The target was the PBDC1-like protein from Porifera.

Target sequence: MDSDLAAALGADLSAPLPSSRAEDYQNDYVIEAQWAEKCGKQSETYFKLLTAIDPKQLRLTRRDDDIYEDFLQGFSDMQIDVVRVNDLHSPEAKAMWRAFCMKYEGQIEDFNFGTLLRLDVAGEYSQENTILVPRVQFYAIEIARNRRGLNNCHYEAAQKAKKDSS

Starting minibinder: SLLAYFFPLVQRDIAAYFGKEKERKRARERLKRYIPILEKLIKSSKSPKGRKAAEFVKRLMEQAIELLS

The predicted pose of the binder on its target:
Amino acid sequence: MDSDLAAALGADLSAPLPSSRAEDYQNDYVIEAQWAEKCGKQSETYFKLLTAIDPKQLRLTRRDDDIYEDFLQGFSDMQIDVVRVNDLHSPEAKAMWRAFCMKYEGQIEDFNFGTLLRLDVAGEYSQENTILVPRVQFYAIEIARNRRGLNNCHYEAAQKAKKDSS
Amino acid sequence: SLLAYFFPLVQRDIAAYFGKEKERKRARERLKRYIPILEKLIKSSKSPKGRKAAEFVKRLMEQAIELLS
């Protein structure tokens, strides 16, 4: 986890908040702060798994095989080593991704949650190397990255560092 | 914190990504109202840490607005 990203997720700024009704946000503030922390911890936890477990063996959901098969049907030509933002944000891409993700409504917990995806698979999580995507879109891309060996550089680097240090 | 205030707004509105165009438009409009506020916070921030946090929140808002376009 990039330390700047972790700080941003938990930062307490001195500038006044723009809310005109602070009392209206009391309970929502606590719940939403828990969600913000959870999002940052999810990225940190996932990246640790990529360094600790062979990513080709990593399972992200109970539906990984279905998700990967669906991904291959609709997105086999997509560049996923370095994701192009237009492949996520063009009107055509959005229509295809909405249809893809909706297949998993009710089957994937939090299928529509905002999730941080690394743009360049070889990089770490950083503000510059992340983009916000729906949870199922994150799964589709990361399952494909793992099965194609694109995340193995992180595992291999961690194993080499461990061997060299012992 | 700034992220704790704004991230829930992003999280709730990004669910409209799966909704109809009318719902996505409403969500975009709600998020766009915060962009000038975040720009002012960035310009007036007294600390580098606070400025960087505000910049990150603005980027998340812009990304959500783009997804909802």

All structures here were computed, and each change in binding is a prediction from the modelled interface rather than a measurement.

The first variant, Ser1Val + Gln11Ile + Ala64Met, was strongly disfavored by the calculation. The binder could no longer be placed reliably on the target. In the parent, Gln11 in helix 1 had rested against the target's Trp35, Phe113 and Gly114 and hydrogen-bonded to the Gly114 backbone, whereas the binder's Ser1 and Ala64 had contributed little contact. Isoleucine has no polar group to make that bond, which made it a likely cause, although the three mutations were not separated.

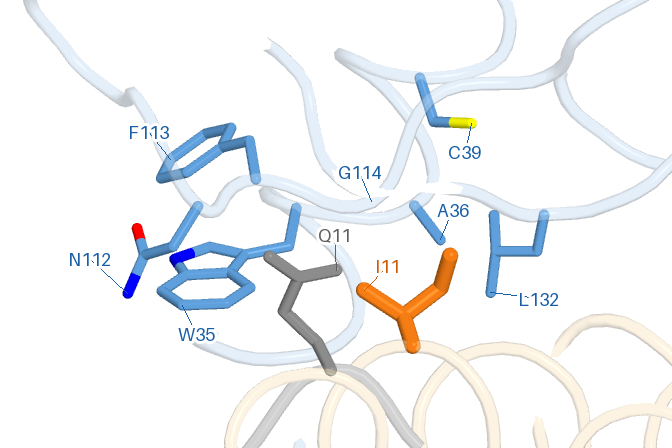
Gln11Ile near the target's Trp35, Phe113 and Gly114, with the old side chain in gray, the new one in orange and target residues in blue. Throughout, dashed lines are the polar contacts of just the one model drawn; the text counts only contacts that most of the models share.

Lys52Asn left predicted binding essentially unchanged. Lys52, in helix 3, had leaned on the target's loop residue Gln127, which the shorter asparagine only grazed. The binder shifted, and its Arg24 came against the target's Arg98. The lysine's contact appeared dispensable, but with nothing gained the parent was kept.

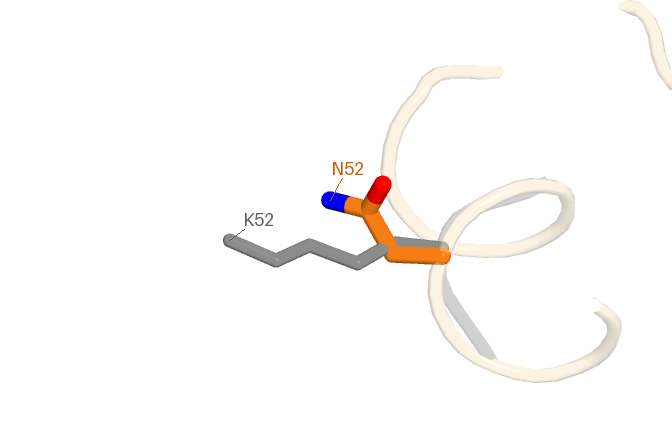
Lys52Asn, with no target residue close enough to be drawn.

Leu67Gln was predicted to impair binding. Leu67, near the end of helix 3, had lain against the target's His89. Glutamine kept that contact and added a hydrogen bond to His89, while its backbone bonded to the target's Lys94. The binder moved, however, and despite some new contacts elsewhere, its Gln63 lost a hydrogen bond to the target's Leu132 backbone and its Glu66 lost a salt bridge to Lys94. A nonpolar side chain probably seated this end of the helix better.

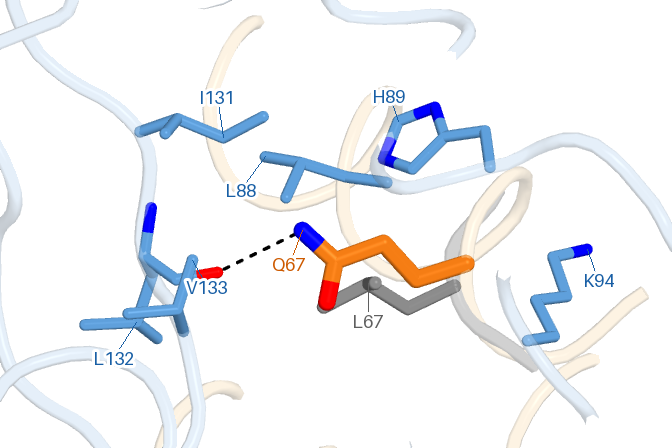
Leu67Gln among the target's His89, Lys94, Ile131 and Leu132.

Arg24Glu + Leu41Ala came out far behind in the prediction. No dependable complex emerged. Both positions were in helix 2, where Arg24 had sat close to the like charge of the target's Arg98 and Leu41 had made no consistent target contact. Reversing the charge might have been expected to relieve repulsion, so the contacts did not explain the result. Trimming the leucine may have loosened the binder's own fold.

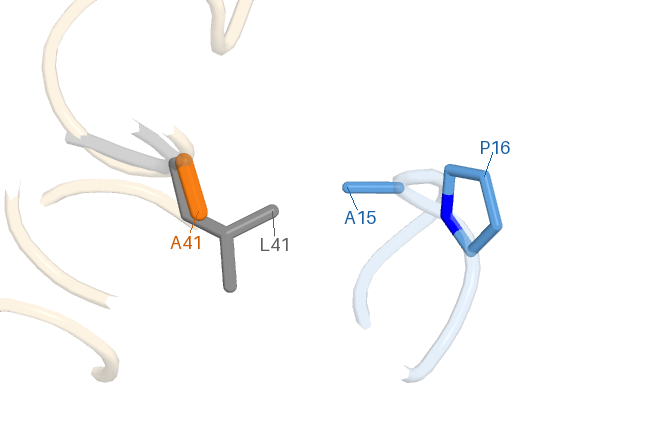
Leu41Ala near the target's Ala15 and Pro16.

Leu68Arg produced a large predicted loss. The parent's Leu68, at the end of helix 3, had no regular contact with the target, yet the variant had no well-defined binding position. The interface offered no direct reason, though a charged side chain may have disturbed the hydrophobic packing between the binder's helices.

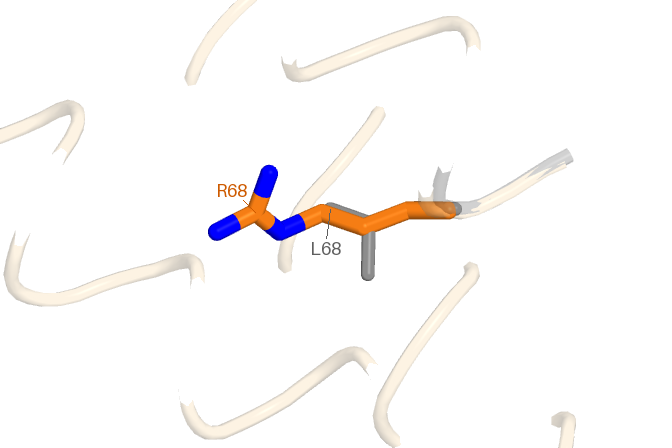
Leu68Arg, shown without any target residue in range.

With Leu2Phe, predicted binding stayed about level. Leu2, at the start of helix 1, had not held any target contact, while the larger phenylalanine reached the target's Pro18 as the binder repositioned. Aromatic rings often stack well on proline, but this added contact brought no clear benefit and was not carried forward.

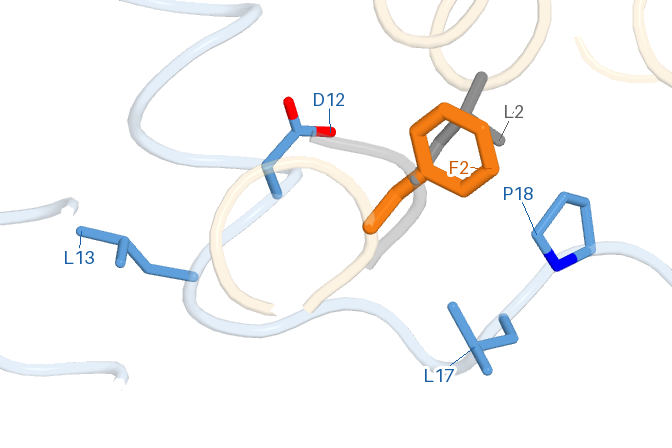
Leu2Phe beside the target's Leu13, Leu17 and Pro18.

Ala4Leu + Arg24Pro + Glu66Gln was heavily disfavored by the calculation. The modelled arrangement of the two proteins became uncertain. In the parent, Ala4 had only brushed the target's Ala33, Arg24 had been near its Arg98, and Glu66 had touched its His89 and formed a salt bridge with its Lys94. Glutamine removed the charge needed for that bridge, and proline could have distorted helix 2, but no single mutation could be blamed.

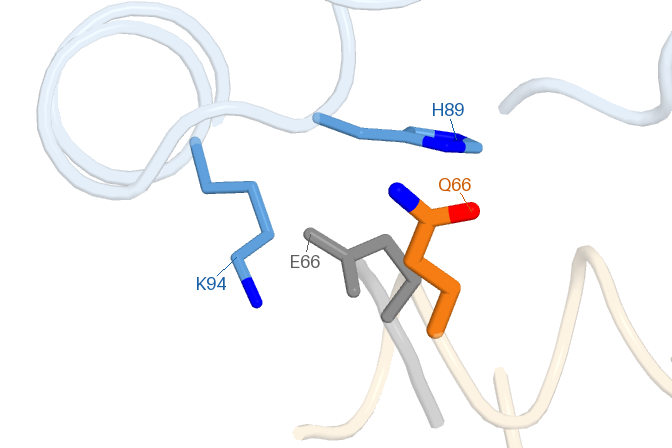
Glu66Gln next to the target's His89 and Lys94.

Phe7Met + Arg59Asp came out behind the parent in the prediction. In helix 1, methionine kept the contacts Phe7 had made with the target's Ala36 and Cys39. In helix 3, Arg59 had hydrogen-bonded to the backbone of the target's Gln127, whereas the short, acidic aspartate made no lasting contact. The binder also shifted, taking its Ile14 off the target's Leu132. The missing hydrogen bond and the missing ring could each have contributed.

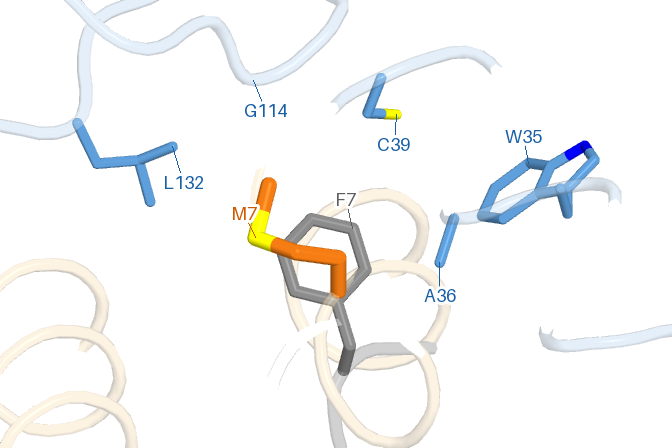
Phe7Met with the target's Trp35, Ala36, Cys39 and Leu132.

Tyr17Glu led to a predicted loss. Tyr17, in helix 1, had nestled against the target's Lys94, Arg98 and Pro134 and hydrogen-bonded to the Lys94 backbone. Glutamate formed a salt bridge with Arg98 but gave up the other two residues, and the binder moved. Although this patch was positively charged, it seemed to prefer a ring that could cover the proline or the long aliphatic stems of lysine and arginine.

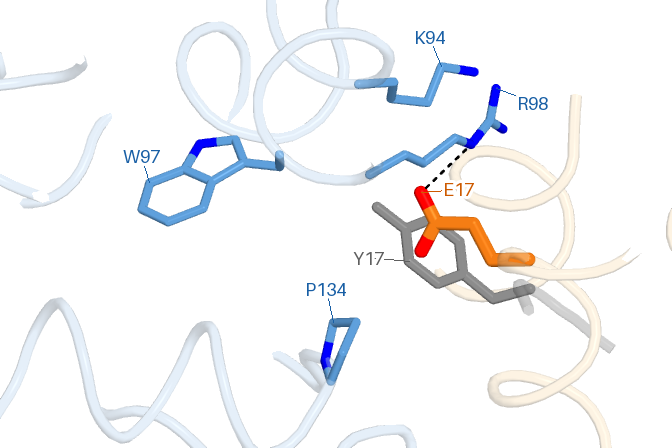
Tyr17Glu facing the target's Lys94, Arg98 and Pro134.

Val10Ala + Ile14Val + Arg59Gln was predicted to improve binding, and it became the new parent. Ala10, like the valine before it, only skimmed the target's Leu132. Ile14 had contacted Leu132, while the smaller Val14 also reached the target's Gly114 and Pro134. Gln59 kept the hydrogen bond to the target's Gln127 backbone and added one to its side chain.

The binder settled differently, with its Gln11 pairing backbone to backbone with Gly114, and its Ala15 and Phe56 meeting the target's Asn112 and Thr130, respectively. Smaller side chains may have let helix 1 lie closer to the target's strands, though the credit belonged to the three mutations together. The gain came despite the loss of the salt bridge from the binder's Glu66 to the target's Lys94.

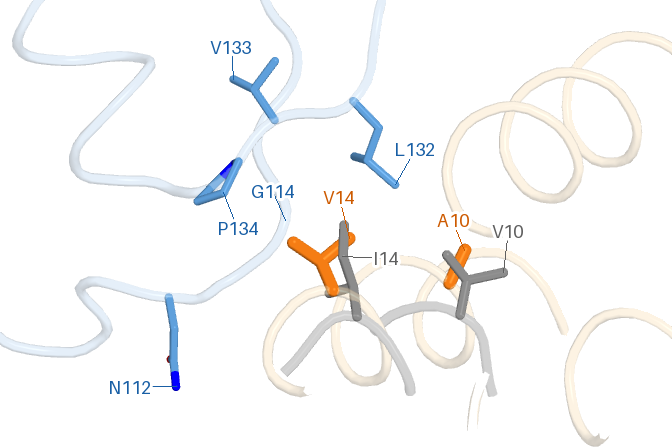
Ile14Val and Val10Ala by the target's Gly114, Leu132 and Pro134.

Phe7Met, now on its own, was disfavored by the calculation. In the new parent, Phe7 had lain against the target's Cys39 and Leu116, and methionine held neither contact consistently. Both side chains are hydrophobic, so the broad, rigid ring probably filled this site between a helix and a strand better than a flexible chain could.

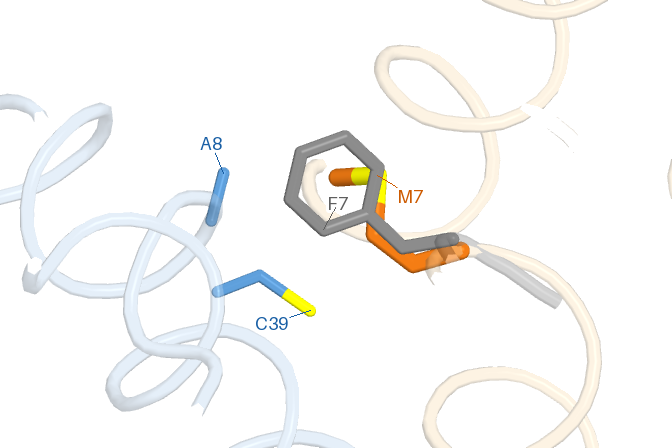
Phe7Met near the target's Ala8 and Cys39.

Gln59Val was predicted to impair binding. Glutamine had hydrogen-bonded to both the backbone and the side chain of the target's Gln127, whereas valine lost touch with the target. Together with the earlier arginine and aspartate, this suggested that position 59 needed a side chain that was long and able to donate a hydrogen bond.

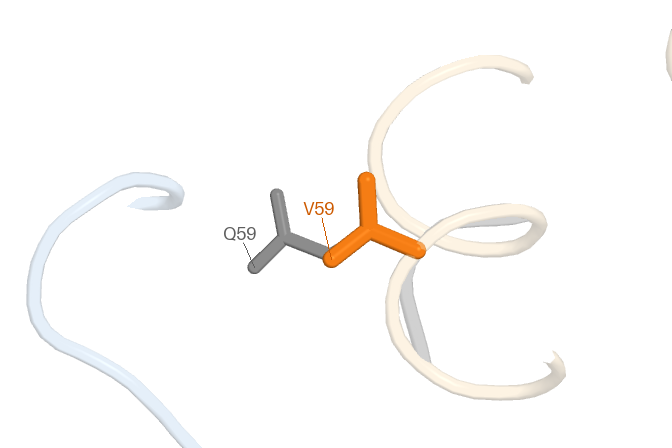
Gln59Val, with no target residue near enough to appear.

For Gln11His + Ala64Leu + Glu66Arg, the outcome was a predicted loss. His11 touched the target's Trp35 and Phe113 but lacked the hydrogen bonds Gln11 had made to its Gly114. Leu64 made fuller contact with the target's Leu132 than alanine had, while Arg66 kept a backbone bond to the target's Lys94 but left its His89. In the shifted complex, the binder's Ala15 also came away from the target's Asn112. Losing the Gly114 anchor was a plausible cause, though not an isolated one.

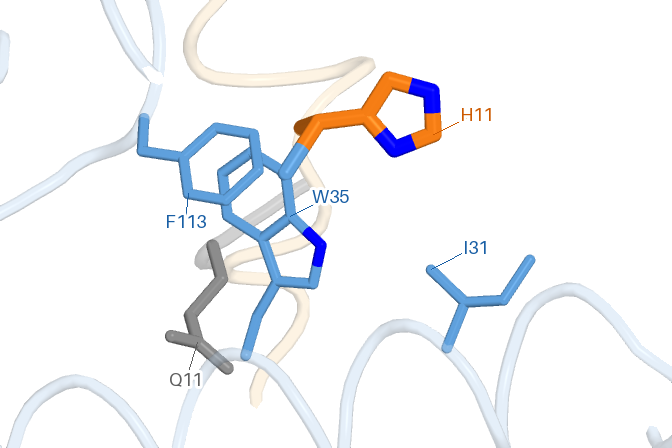
Gln11His alongside the target's Ile31, Trp35 and Phe113.

Phe7Met + Glu66Arg fell far behind in the prediction. This time methionine retained the phenylalanine's contacts with the target's Cys39 and Leu116, so contact alone did not explain the ring's advantage. Arg66 again kept the backbone bond to the target's Lys94 and lost the His89 contact, and the binder shifted. Because the drop exceeded that for Phe7Met alone, arginine probably added a cost, perhaps by bringing positive charge near Lys94.

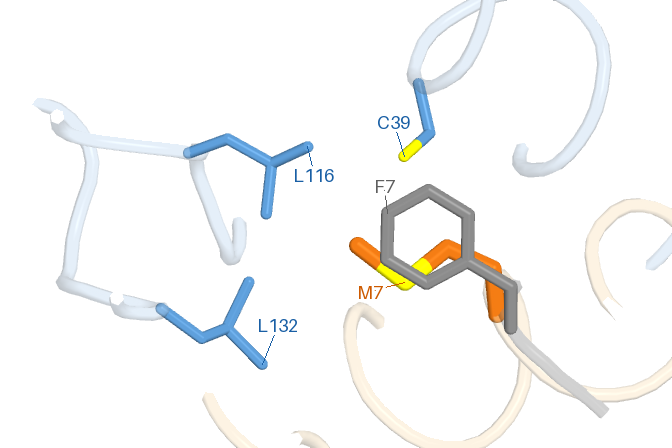
Phe7Met amid the target's Cys39, Leu116 and Leu132.

The calculation strongly disfavored Pro8Leu + Val14His. It gave no trustworthy placement for the binder. In the parent's helix 1, Pro8 had rested on the target's Glu32, Trp35 and Ala36, and Val14 had fitted against its Gly114, Leu132 and Pro134. A bulky, polar histidine was probably ill suited to that close nonpolar site, but replacing the proline could also have altered the helix.

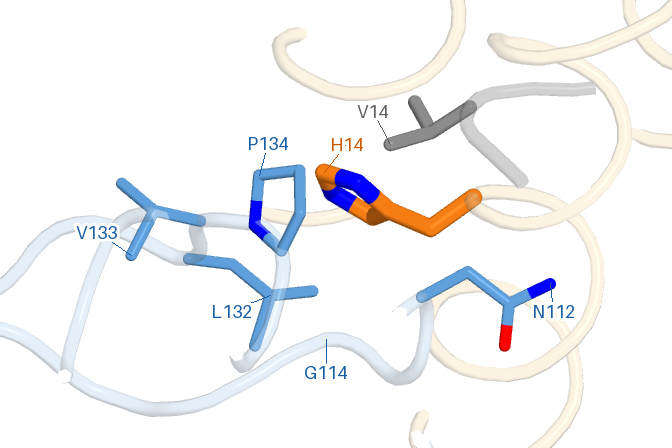
Val14His against the target's Gly114, Leu132 and Pro134.

Tyr17Phe brought a predicted gain and was carried forward. Removing the hydroxyl cost the hydrogen bond to the target's Lys94 backbone, and the Pro134 contact also disappeared as the binder adjusted. The ring still lay along the target's Lys94 and Arg98, and the residue's backbone still bonded to Arg98. No new contact at this position accounted for the gain. Taken with Tyr17Glu, it suggested that the site valued a nonpolar ring more than a polar group.

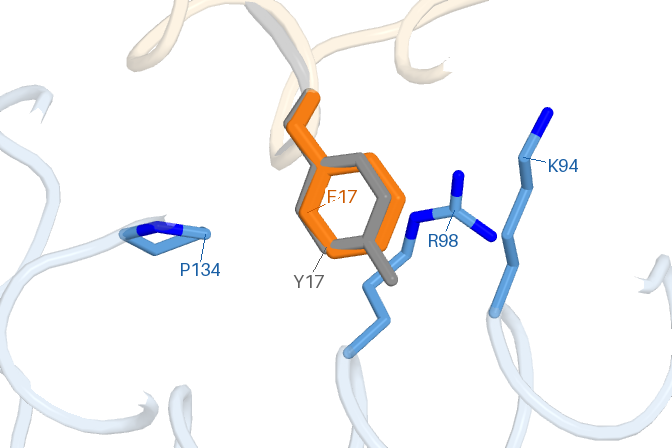
Tyr17Phe with the target's Lys94, Arg98 and Pro134.

Arg12Lys + Ala15Gly came out ahead in the prediction and became the parent. Arg12 had only glanced off the target's Leu9 and Phe113, and lysine kept just the faint Phe113 contact. Ala15 had pressed against the target's Asn112, whereas Gly15 formed a backbone-to-backbone hydrogen bond with it. Removing the methyl group may have let the two main chains approach, although glycine was not tried alone. With the accompanying shift, the binder's Ile37 reached the target's Pro18 and its Leu67 reached the target's Pro134.

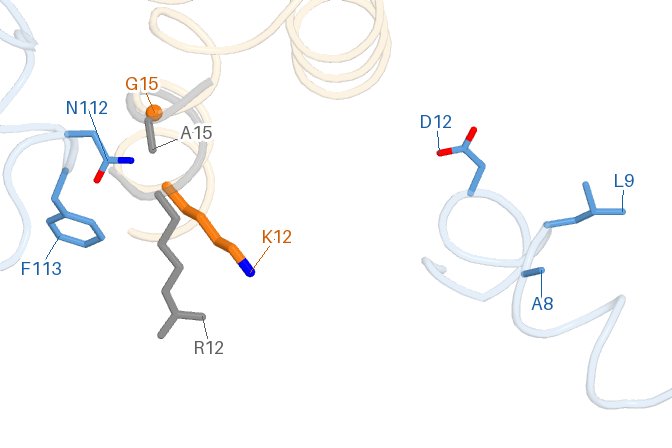
Arg12Lys and Ala15Gly near the target's Leu9, Asn112 and Phe113.

Pro8Phe + Leu67Ile made no appreciable difference to predicted binding, so the parent was retained. Pro8 had no persistent target contact in this parent, while phenylalanine spread across the target's Glu32, Trp35, Ala36 and Phe113. Ile67 kept leucine's contacts with the target's His89 and Lys94 but lost Pro134. As the binder moved, its Leu2, Leu3 and Tyr5 left the target's Tyr25, Trp35 and Pro18, respectively. The gains and losses may have offset each other.

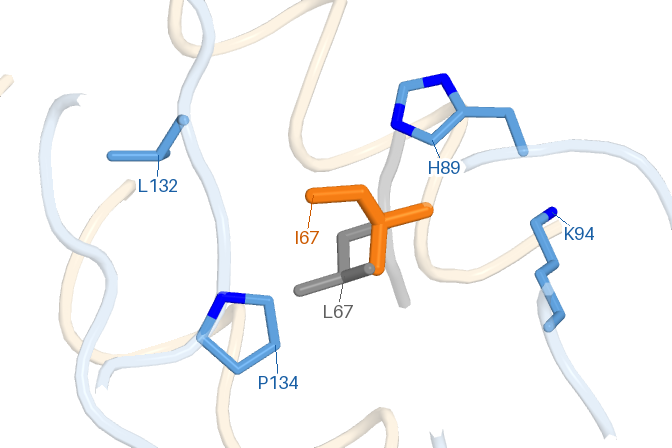
Leu67Ile among the target's His89, Lys94, Leu132 and Pro134.

The best design overall carried Val10Ala + Arg12Lys + Ile14Val + Ala15Gly + Tyr17Phe + Arg59Gln. It came out far ahead of the starting binder in the prediction, with a confidently modelled interface.

Final sequence: SLLAYFFPLAQKDVGAFFGKEKERKRARERLKRYIPILEKLIKSSKSPKGRKAAEFVKQLMEQAIELLS

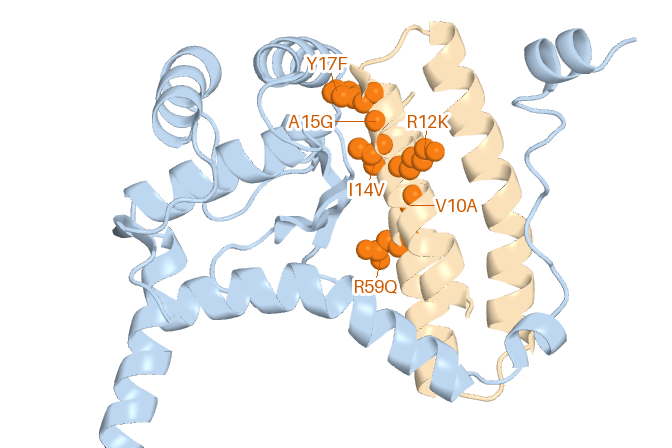
The whole final complex, with the target in pale blue, the binder in pale orange and side chains that differ from the start as orange spheres.

The predictions favored a binder whose first helix lay close to the target's Asn112, Gly114, Leu132 and Pro134. That meant glutamine at 11 to hydrogen-bond to the Gly114 backbone, and small residues at 10, 14 and 15, although these were only changed in combinations. On either side, phenylalanine was preferred at 7, against the target's Cys39 and Leu116, and at 17, along its Lys94 and Arg98. The binder's Phe18, never mutated, covered a broad patch including the target's Met102 and Phe111.

In helix 3, the calculation favored a long hydrogen-bond donor at 59, aimed at the target's Gln127, and a branched nonpolar residue at 67, against its His89. The binder's Gln63 bonded to the target's strand backbone, and Glu66 suited the spot beside His89 and Lys94 even without a salt bridge. In helix 2, Tyr34, Ile37 and Leu41 covered the target's stretch from Pro18 to Tyr25.

The changes to avoid, by these predictions, were methionine at 7, glutamate at 17, valine at 59, glutamine at 67 and arginine at 68. Variants that replaced Gln11, Arg24 or Glu66, or put histidine at 14, were also disfavored, though always alongside other mutations. A new salt bridge or hydrogen bond did not ensure a predicted gain when existing contacts were given up to make it.